# Nanobody designs against a DUF2605 domain-containing protein from Cuspidothrix issatschenkoi

Target sequence: MENSNLSNAQLLKVVLEPLLEDFQYWFDHYEQILENEKIQFMSENEQFDLMQRVKTAKNQLITAKMLFAATNEQAGIDMTTVTSWHQLVTECWSVGMRLGLSKESSSI

Starting nanobody, numbered sequentially along the chain: EVQLVESGGGLVQAGGSLRLSCAASGSISNVLQIGWYRQAPGKQRVVVASILSAGITLYSNSVKGRFTISRDNAKNTVYLQMNSLKPEDTAVYYCWLWPRRKPGYWGQGTQVTVSS

The two are predicted to dock like this:
């Protein structure tokens, strides 16, 4: 029986699982945008670079989710990697906010 | 939507300390993360420290052991205690918040300058 203080693995599950799902949600979302829309305030090279980094992060995330599930949520995730995903998704959000402004109220 | 207002920045000598505050206009108890980014001159914005749900704290390697993030849920305020400051810590420090299934966002930032 669990005591009132959750183990580190249980705390990591409660914290990491929603975070990984939100990363997946946003990387899927922005991959579709970057592949299917011309973003007028970005050069072709800038858009291609962002798209490639999103695809790479998405593959890393799939691997991390599989490992997390395969170890019954016991394996830790490298926080340096999570930090890099944070920076990337923040960059995507900046693009999305700017797209919303150019479309007069469309939000991501 | 929650508004974020940073304060506590300034000029400090190397080895000194500062405490940054981020006042939120609403509840911060149900977010994926809340914390601090910084942007040094000519560099991109990077994560410094954050508090995840359930109170777990994360730190970048460059600040671990010197900076402490904390929050006061009754005041909807997040703090960053910065000790043993170095010139490399000079940056604009942004409070930021990541809600579930919505984009995260930043405050306006507060300047920290560490003189040698």
């Amino acid at each position: 029986m669990e005591n009132s203080n959750l183990s580190n693995a249980q705390l990591l599950k409660v914290v990491l699982e929603p975070l990984l799902e939100d990363f997946q949600y946003w990387f899927d979302h922005y991959e579709q945008i970057l592949e299917n829309e011309k973003i007028q305030f970005m050069s072709e090279n800038e858009q291609f670079d962002l798209m490639q980094r999103v695809k790479t992060a998405k593959n890393q995330l799939i691997t991390a989710k599989m490992l997390f599930a395969a170890t019954n949520e016991q394996a830790g995730i490298d926080m340096t990697t999570v930090t890099s995903w944070h920076q990337l998704v923040t960059e995507c959000w900046s693009v999305g906010m700017r797209l919303g402004l150019s479309k007069e109220s469309s939000s991501i | 939507e929650v508004q974020l207002v940073e304060s506590g920045g300034g000029l400090v000598q190397a080895g000194g300390s500062l405490r940054l505050s981020c006042a939120a206009s609403g509840s911060i108890s149900n977010v994926l993360q809340i914390g601090w980014y910084r942007q040094a001159p000519g560099k991109q914005r990077v994560v410094v420290a954050s508090i995840l749900s359930a109170g777990i704290t994360l730190y970048s390697n460059s600040v671990k052991g010197r900076f402490t993030i904390s929050r006061d849920n009754a005041k909807n305020t997040v703090y960053l205690q910065m000790n043993s400051l170095k010139p490399e810590d000079t940056a604009v420090y942004y409070c930021w918040l990541w809600p579930r299934r919505k984009p995260g966002y930043w405050g306006q930032g507060t300047q920290v300058t560490v003189s040698s």

All structures and outcomes here come from model predictions, and none has been measured in an experiment.

## Design 1: R101Y

R101Y, in the binder's CDR3, is predicted to impair binding. The arginine forms a salt bridge and a backbone hydrogen bond with target D22 and lies against target Y25. Tyrosine cannot make that salt bridge, which may contribute, but the variant has no reliable pose to inspect. The starting sequence remains the working design.

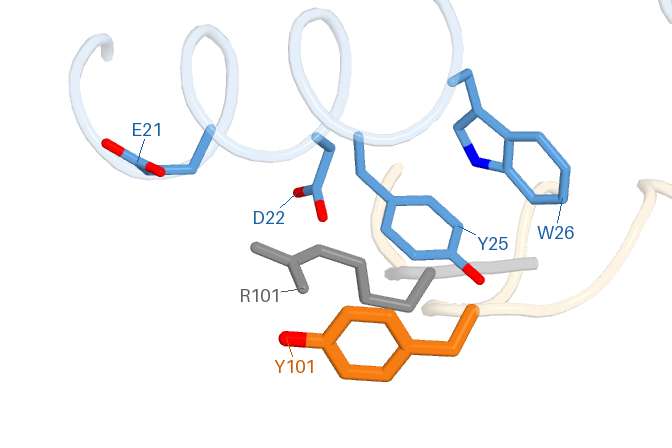
R101Y beside target E21, D22, Y25 and W26, with the old side chain gray, the new one orange and target residues blue. Each close-up shows one of several predicted models, with close polar atoms joined by dashes; only those that persist from model to model count as bonds in the text.

## Design 2: L52Y, S53Y, L58I, R101I

L52Y, S53Y and L58I in CDR2, together with R101I, give a poorer predicted binder. They replace the leucines resting on target V15 and M79, a serine grazing target V15, and the arginine paired with target D22. The new pose is uncertain, and no single change can be blamed. None is kept.

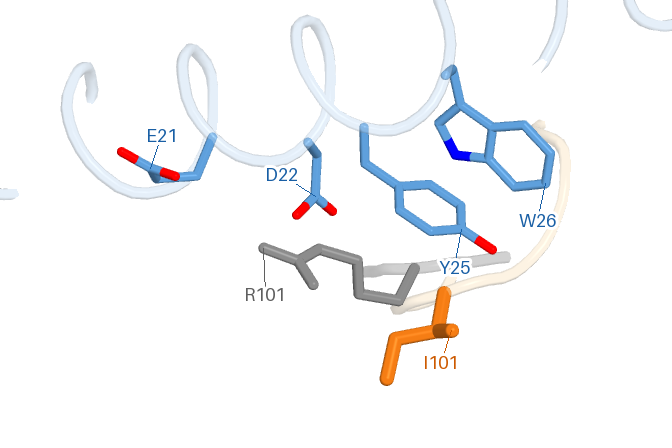
R101I near target E21, D22, Y25 and W26.

## Design 3: P99Q

P99Q, in CDR3, is predicted to improve binding. Both proline and glutamine only brush target D22. Nearby, binder W98 gains a hydrogen bond to D22, while binder R100 loses its salt bridge and R101 its packing there. Removing proline's backbone constraint may let the loop settle differently. This becomes the working design.

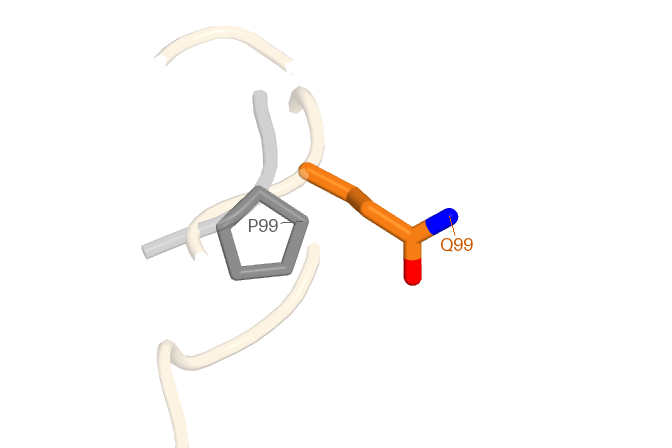
P99Q, with no target residue close enough to draw.

## Design 4: R101H

R101H leaves predicted binding about the same. Histidine gives up the salt bridge to target D22 but keeps the backbone hydrogen bond and the contact with target Y25. It also hydrogen-bonds to target E21, which may compensate. The working design retains arginine.

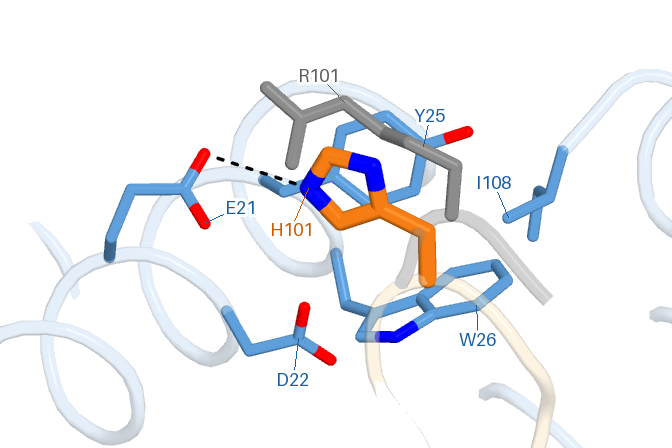
R101H among target E21, D22, Y25 and W26.

## Design 5: Q33A, A54L

Q33A in CDR1 and A54L in CDR2 make a better predicted binder. Q33 has only marginal contact with target L19 and H86, so alanine sacrifices little. Leucine extends position 54's reach from target V15 to V14, and binder W98 now touches target V89. Broader hydrophobic packing plausibly helps, though neither change is isolated. Both are carried forward.

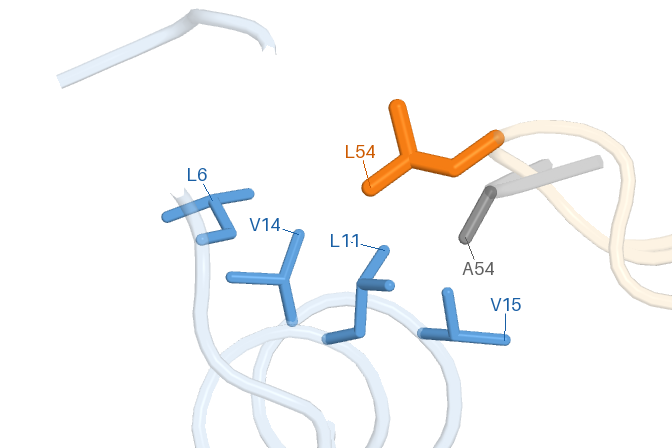
A54L near target L11, V14 and V15, with the old binder laid onto the new pose.

## Design 6: I28L

The CDR1 change I28L is predicted to improve binding. Neither side chain touches the target consistently, so the contacts do not explain the gain. L28 joins the working design.

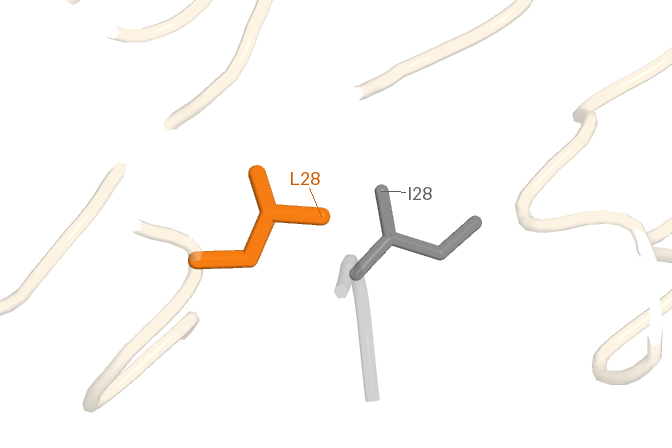
I28L, with the old binder laid onto the new pose and no target residue near enough to show.

## Design 7: W98R, K102R

Together, W98R and K102R in CDR3 are predicted to impair binding. W98 sits among target L19, D22, F23, H86, V89 and W93. Arginine gains a salt bridge to D22 and a hydrogen bond to H86, but stops packing against H86 and V89. Position 102 stays peripheral, so losing the ring from a largely hydrophobic pocket is the likelier cause. Neither change is kept.

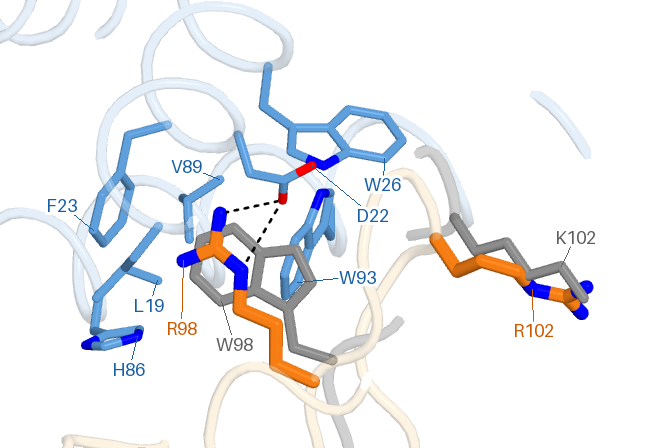
W98R and K102R with target L19, D22, F23, W26, H86 and W93.

## Design 8: P103L

P103L yields a poorer predicted binder. Both residues lie against target W26 and W93, so the contacts offer no explanation. Proline's rigid ring may hold CDR3 in a useful shape, and it stays.

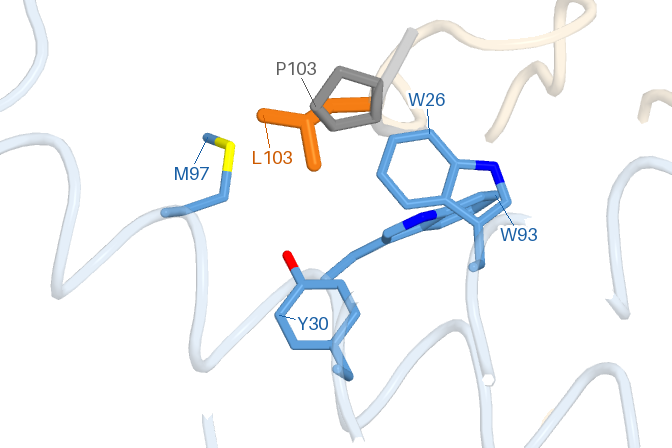
P103L against target W26 and W93.

## Design 9: L52T

L52T is predicted to impair binding severely. This CDR2 leucine covers target V15 and L19, a hydrophobic stretch of helix. Threonine is shorter and more polar and probably covers it poorly, although the variant's pose is too uncertain to tell. The working design keeps L52.

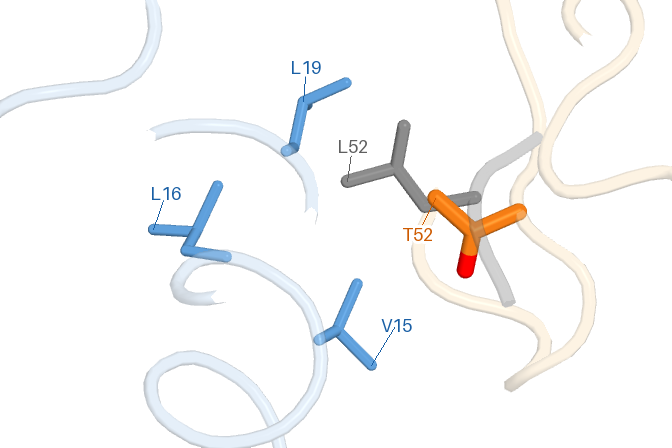
L52T near target V15, L16 and L19, with the variant laid onto the earlier design's pose.

## Design 10: S29F, S53P, R100L, K102R

With S29F, S53P, R100L and K102R, predicted binding is essentially unchanged. P53 and L100 turn glancing contacts into packing against target V15 and D22, respectively. CDR1 position 29 still has no consistent contact, and position 102 only skims target W26 and W93. The individual effects may be small or may cancel. The set is not adopted.

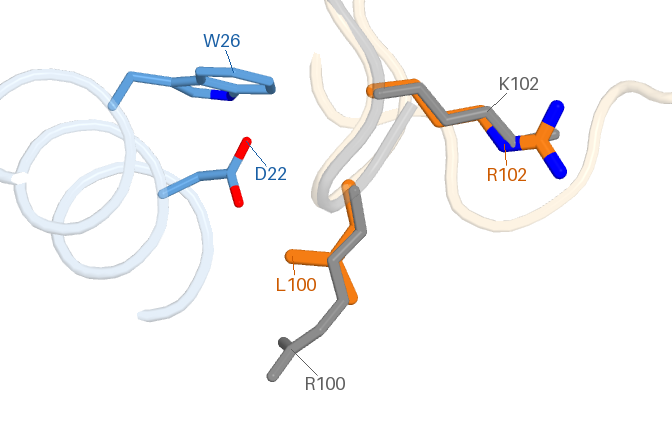
R100L and K102R near target D22 and W26.

## Design 11: S53P, I56V, W98Y, G104N

Combining S53P and I56V in CDR2 with W98Y and G104N in CDR3 produces a better predicted binder. P53 sits closer against target V15 than serine does, and V56 preserves isoleucine's contact there. Y98 loses target V89 but keeps tryptophan's other aromatic packing and a hydrogen bond to target D22. Where glycine hardly meets target W93, N104 rests against it and hydrogen-bonds to target H86.

Elsewhere, binder L52 reaches target L16, binder L58 reaches target V82, and framework R45 gains a backbone hydrogen bond with target Q87. The fit appears closer across the interface, but the credit belongs to the group. All four changes enter the working design.

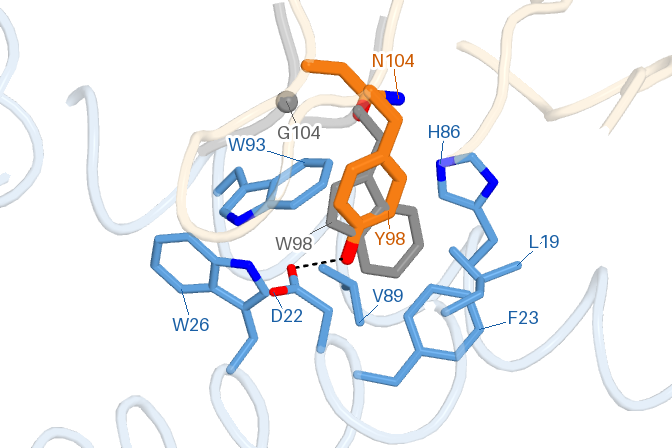
W98Y and G104N among target L19, D22, F23, H86, V89 and W93.

## Design 12: Y98R, N104G

Y98R with N104G is predicted to impair binding. R98 forms a salt bridge with target D22 but no longer lies against D22 or target H86, and glycine removes the hydrogen bond to H86. Framework V47 also loses its packing on target H86 and Q87. The salt bridge seems insufficient to offset these losses, and both changes are dropped.

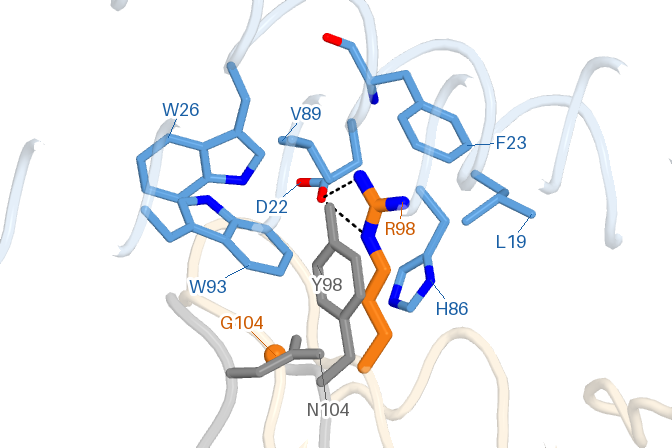
Y98R and N104G beside target L19, D22, F23, H86 and W93.

## Design 13: L54Y

L54Y makes no clear difference to predicted binding. Tyrosine keeps leucine's contact with target V15 and extends to target L11. The site appears to have room for a larger side chain without rewarding it. L54 stays.

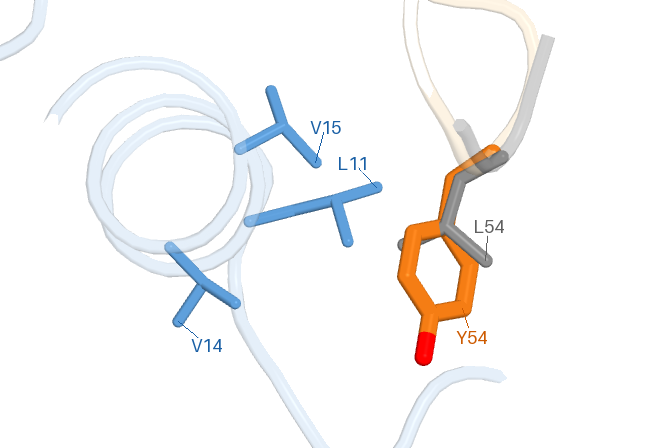
L54Y next to target L11, V14 and V15.

## Design 14: P53K, R101I

The variant carrying P53K and R101I is a far poorer predicted binder. Its pose shifts, with K53 leaving target V15 to touch L19 and form a salt bridge with D22. I101 makes no lasting contact, whereas R101 pairs with target E21 and D22 and rests on target Y25. Either change could drive the rearrangement, and neither is retained.

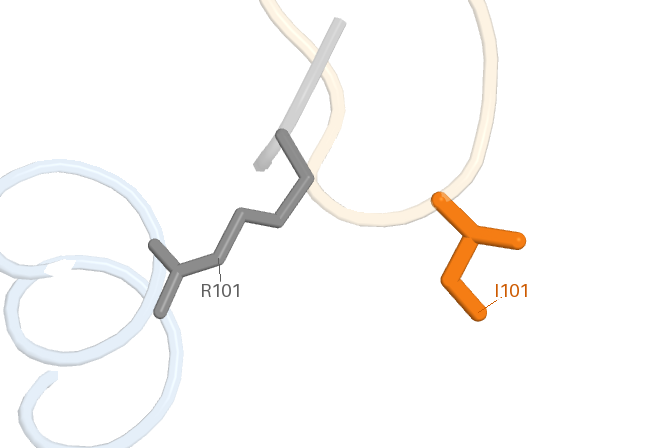
R101I, with the old binder laid onto the new pose and no target residue within drawing distance.

## Design 15: L32T

L32T is predicted to impair binding greatly. The CDR1 leucine nestles against target P18, L19 and D22. Threonine appears in a different pose, hydrogen-bonded to target D22 and W26 and touching W93. Leucine's hydrophobic bulk probably helps locate the nanobody on this helix, and it is kept.

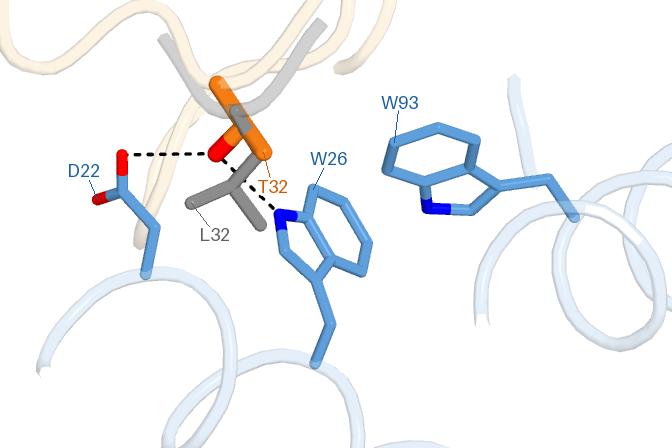
L32T near target D22, W26 and W93, with the old binder laid onto the new pose.

## Design 16: Y98R

On its own, Y98R gives a much poorer predicted binder. Arginine makes a salt bridge with target D22 and still touches F23 and W93, but loses packing against L19, D22 and H86. Framework residues 45 to 47 also lose contacts with target Q87. This supports the inference that the pocket needs an aromatic ring more than a charge, and Y98 stays. The contacts do not clearly explain why the loss is milder alongside N104G in design 12.

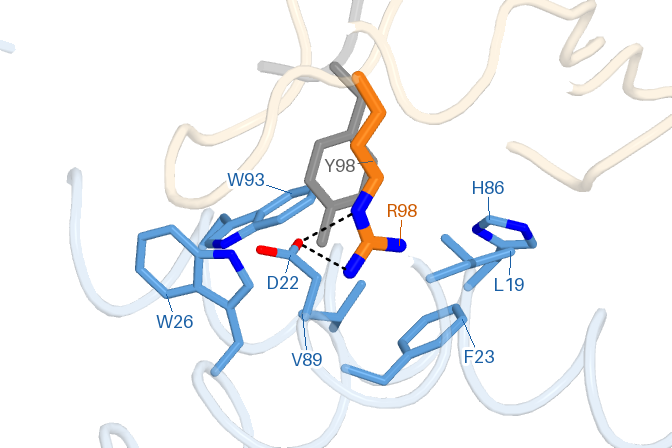
Y98R among target L19, D22, F23, H86 and W93.

## Design 17: N30G, I34M, Y98R, N104G

N30G and I34M in CDR1, combined with Y98R and N104G, are predicted to impair binding. Neither CDR1 position engages the target steadily, before or after. As in design 12, R98 pairs with target D22 while positions 98 and 104 both lose target H86. Framework Y37 also loses its hydrogen bond to target T90. The CDR1 changes show no sign of a rescue, and the working design stands.

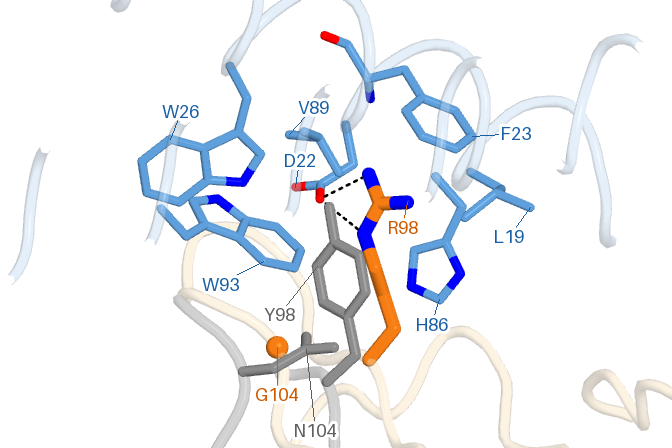
Y98R and N104G with target L19, D22, F23, H86 and W93.

## Design 18: R101K

R101K is predicted to impair binding sharply, despite preserving the charge. The pose changes, and lysine touches only target Y25, losing the salt bridges to E21 and D22 and the backbone hydrogen bond to D22. Since histidine is tolerated in an earlier background, the geometry of a flat, hydrogen-bonding group may matter more than charge. R101 is retained.

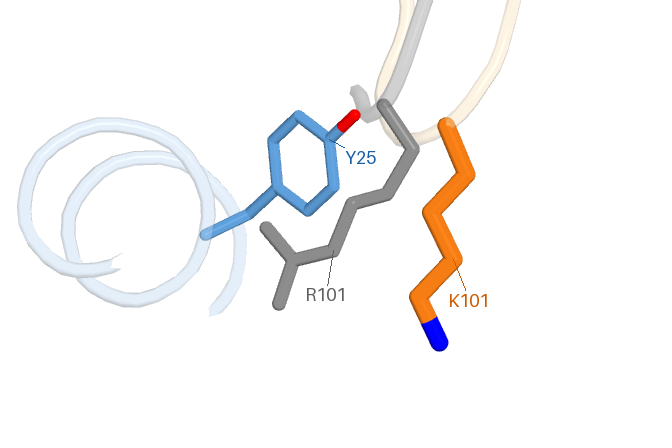
R101K beside target Y25, with the old binder laid onto the new pose.

## Design 19: L54P

L54P results in a far poorer predicted binder. Proline still touches target V15 and adds L11, but binder L32, V47 and L52 lose packing against target D22, H86 and L16, respectively. New contacts, including a hydrogen bond from binder Y98 to target W26, do not compensate. Because leucine and tyrosine both fit, proline's backbone constraint may be distorting CDR2. The change is not kept.

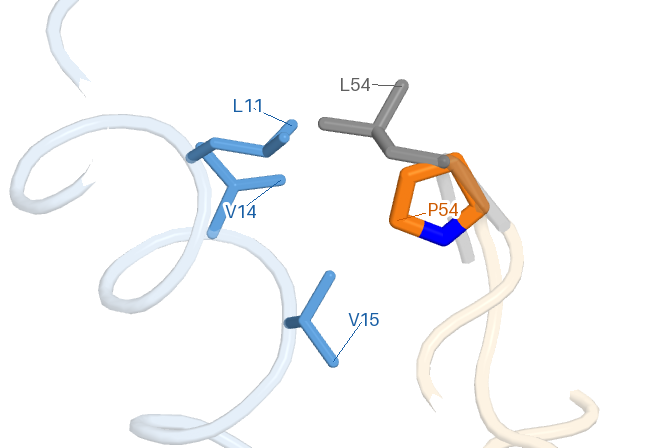
L54P near target L11, V14 and V15.

## The best design and what the target favors

Design 11 is the best overall, and a far better predicted binder than the start, with a confidently modelled interface. It carries I28L, Q33A, S53P, A54L, I56V, W98Y, P99Q and G104N.

Final sequence: EVQLVESGGGLVQAGGSLRLSCAASGSLSNVLAIGWYRQAPGKQRVVVASILPLGVTLYSNSVKGRFTISRDNAKNTVYLQMNSLKPEDTAVYYCWLYQRRKPNYWGQGTQVTVSS

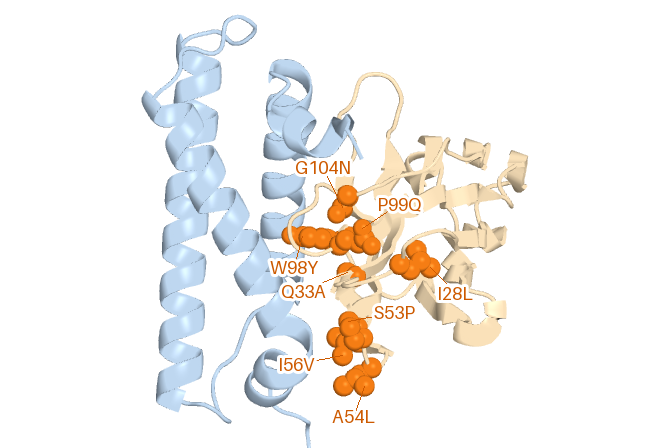
The final complex, with the target pale blue, the binder pale orange and side chains that differ from the start as orange spheres.

The predictions favor an aromatic residue, tyrosine or tryptophan, at binder position 98, filling the pocket lined by target L19, F23, H86 and W93 while hydrogen-bonding to D22. At binder position 101 they favor arginine, or possibly histidine, facing target E21, D22 and Y25. Proline is preferred to leucine at binder position 103, against target W26 and W93.

The helical patch of target V15, L16, P18 and L19 calls for hydrophobic cover, especially from binder L32 and L52. Binder P53, L54 and V56 add to it, and position 54 also accepts tyrosine. In the best model, binder N104 hydrogen-bonds to target H86, and framework Y37 and residues 45 to 47 engage target T90 and Q87, though no design tests their individual value.

The predictions argue against threonine at binder position 32 or 52, proline at 54, arginine at 98, and lysine or tyrosine at 101. In particular, they disfavor trading the aromatic packing at position 98 for a salt bridge to target D22.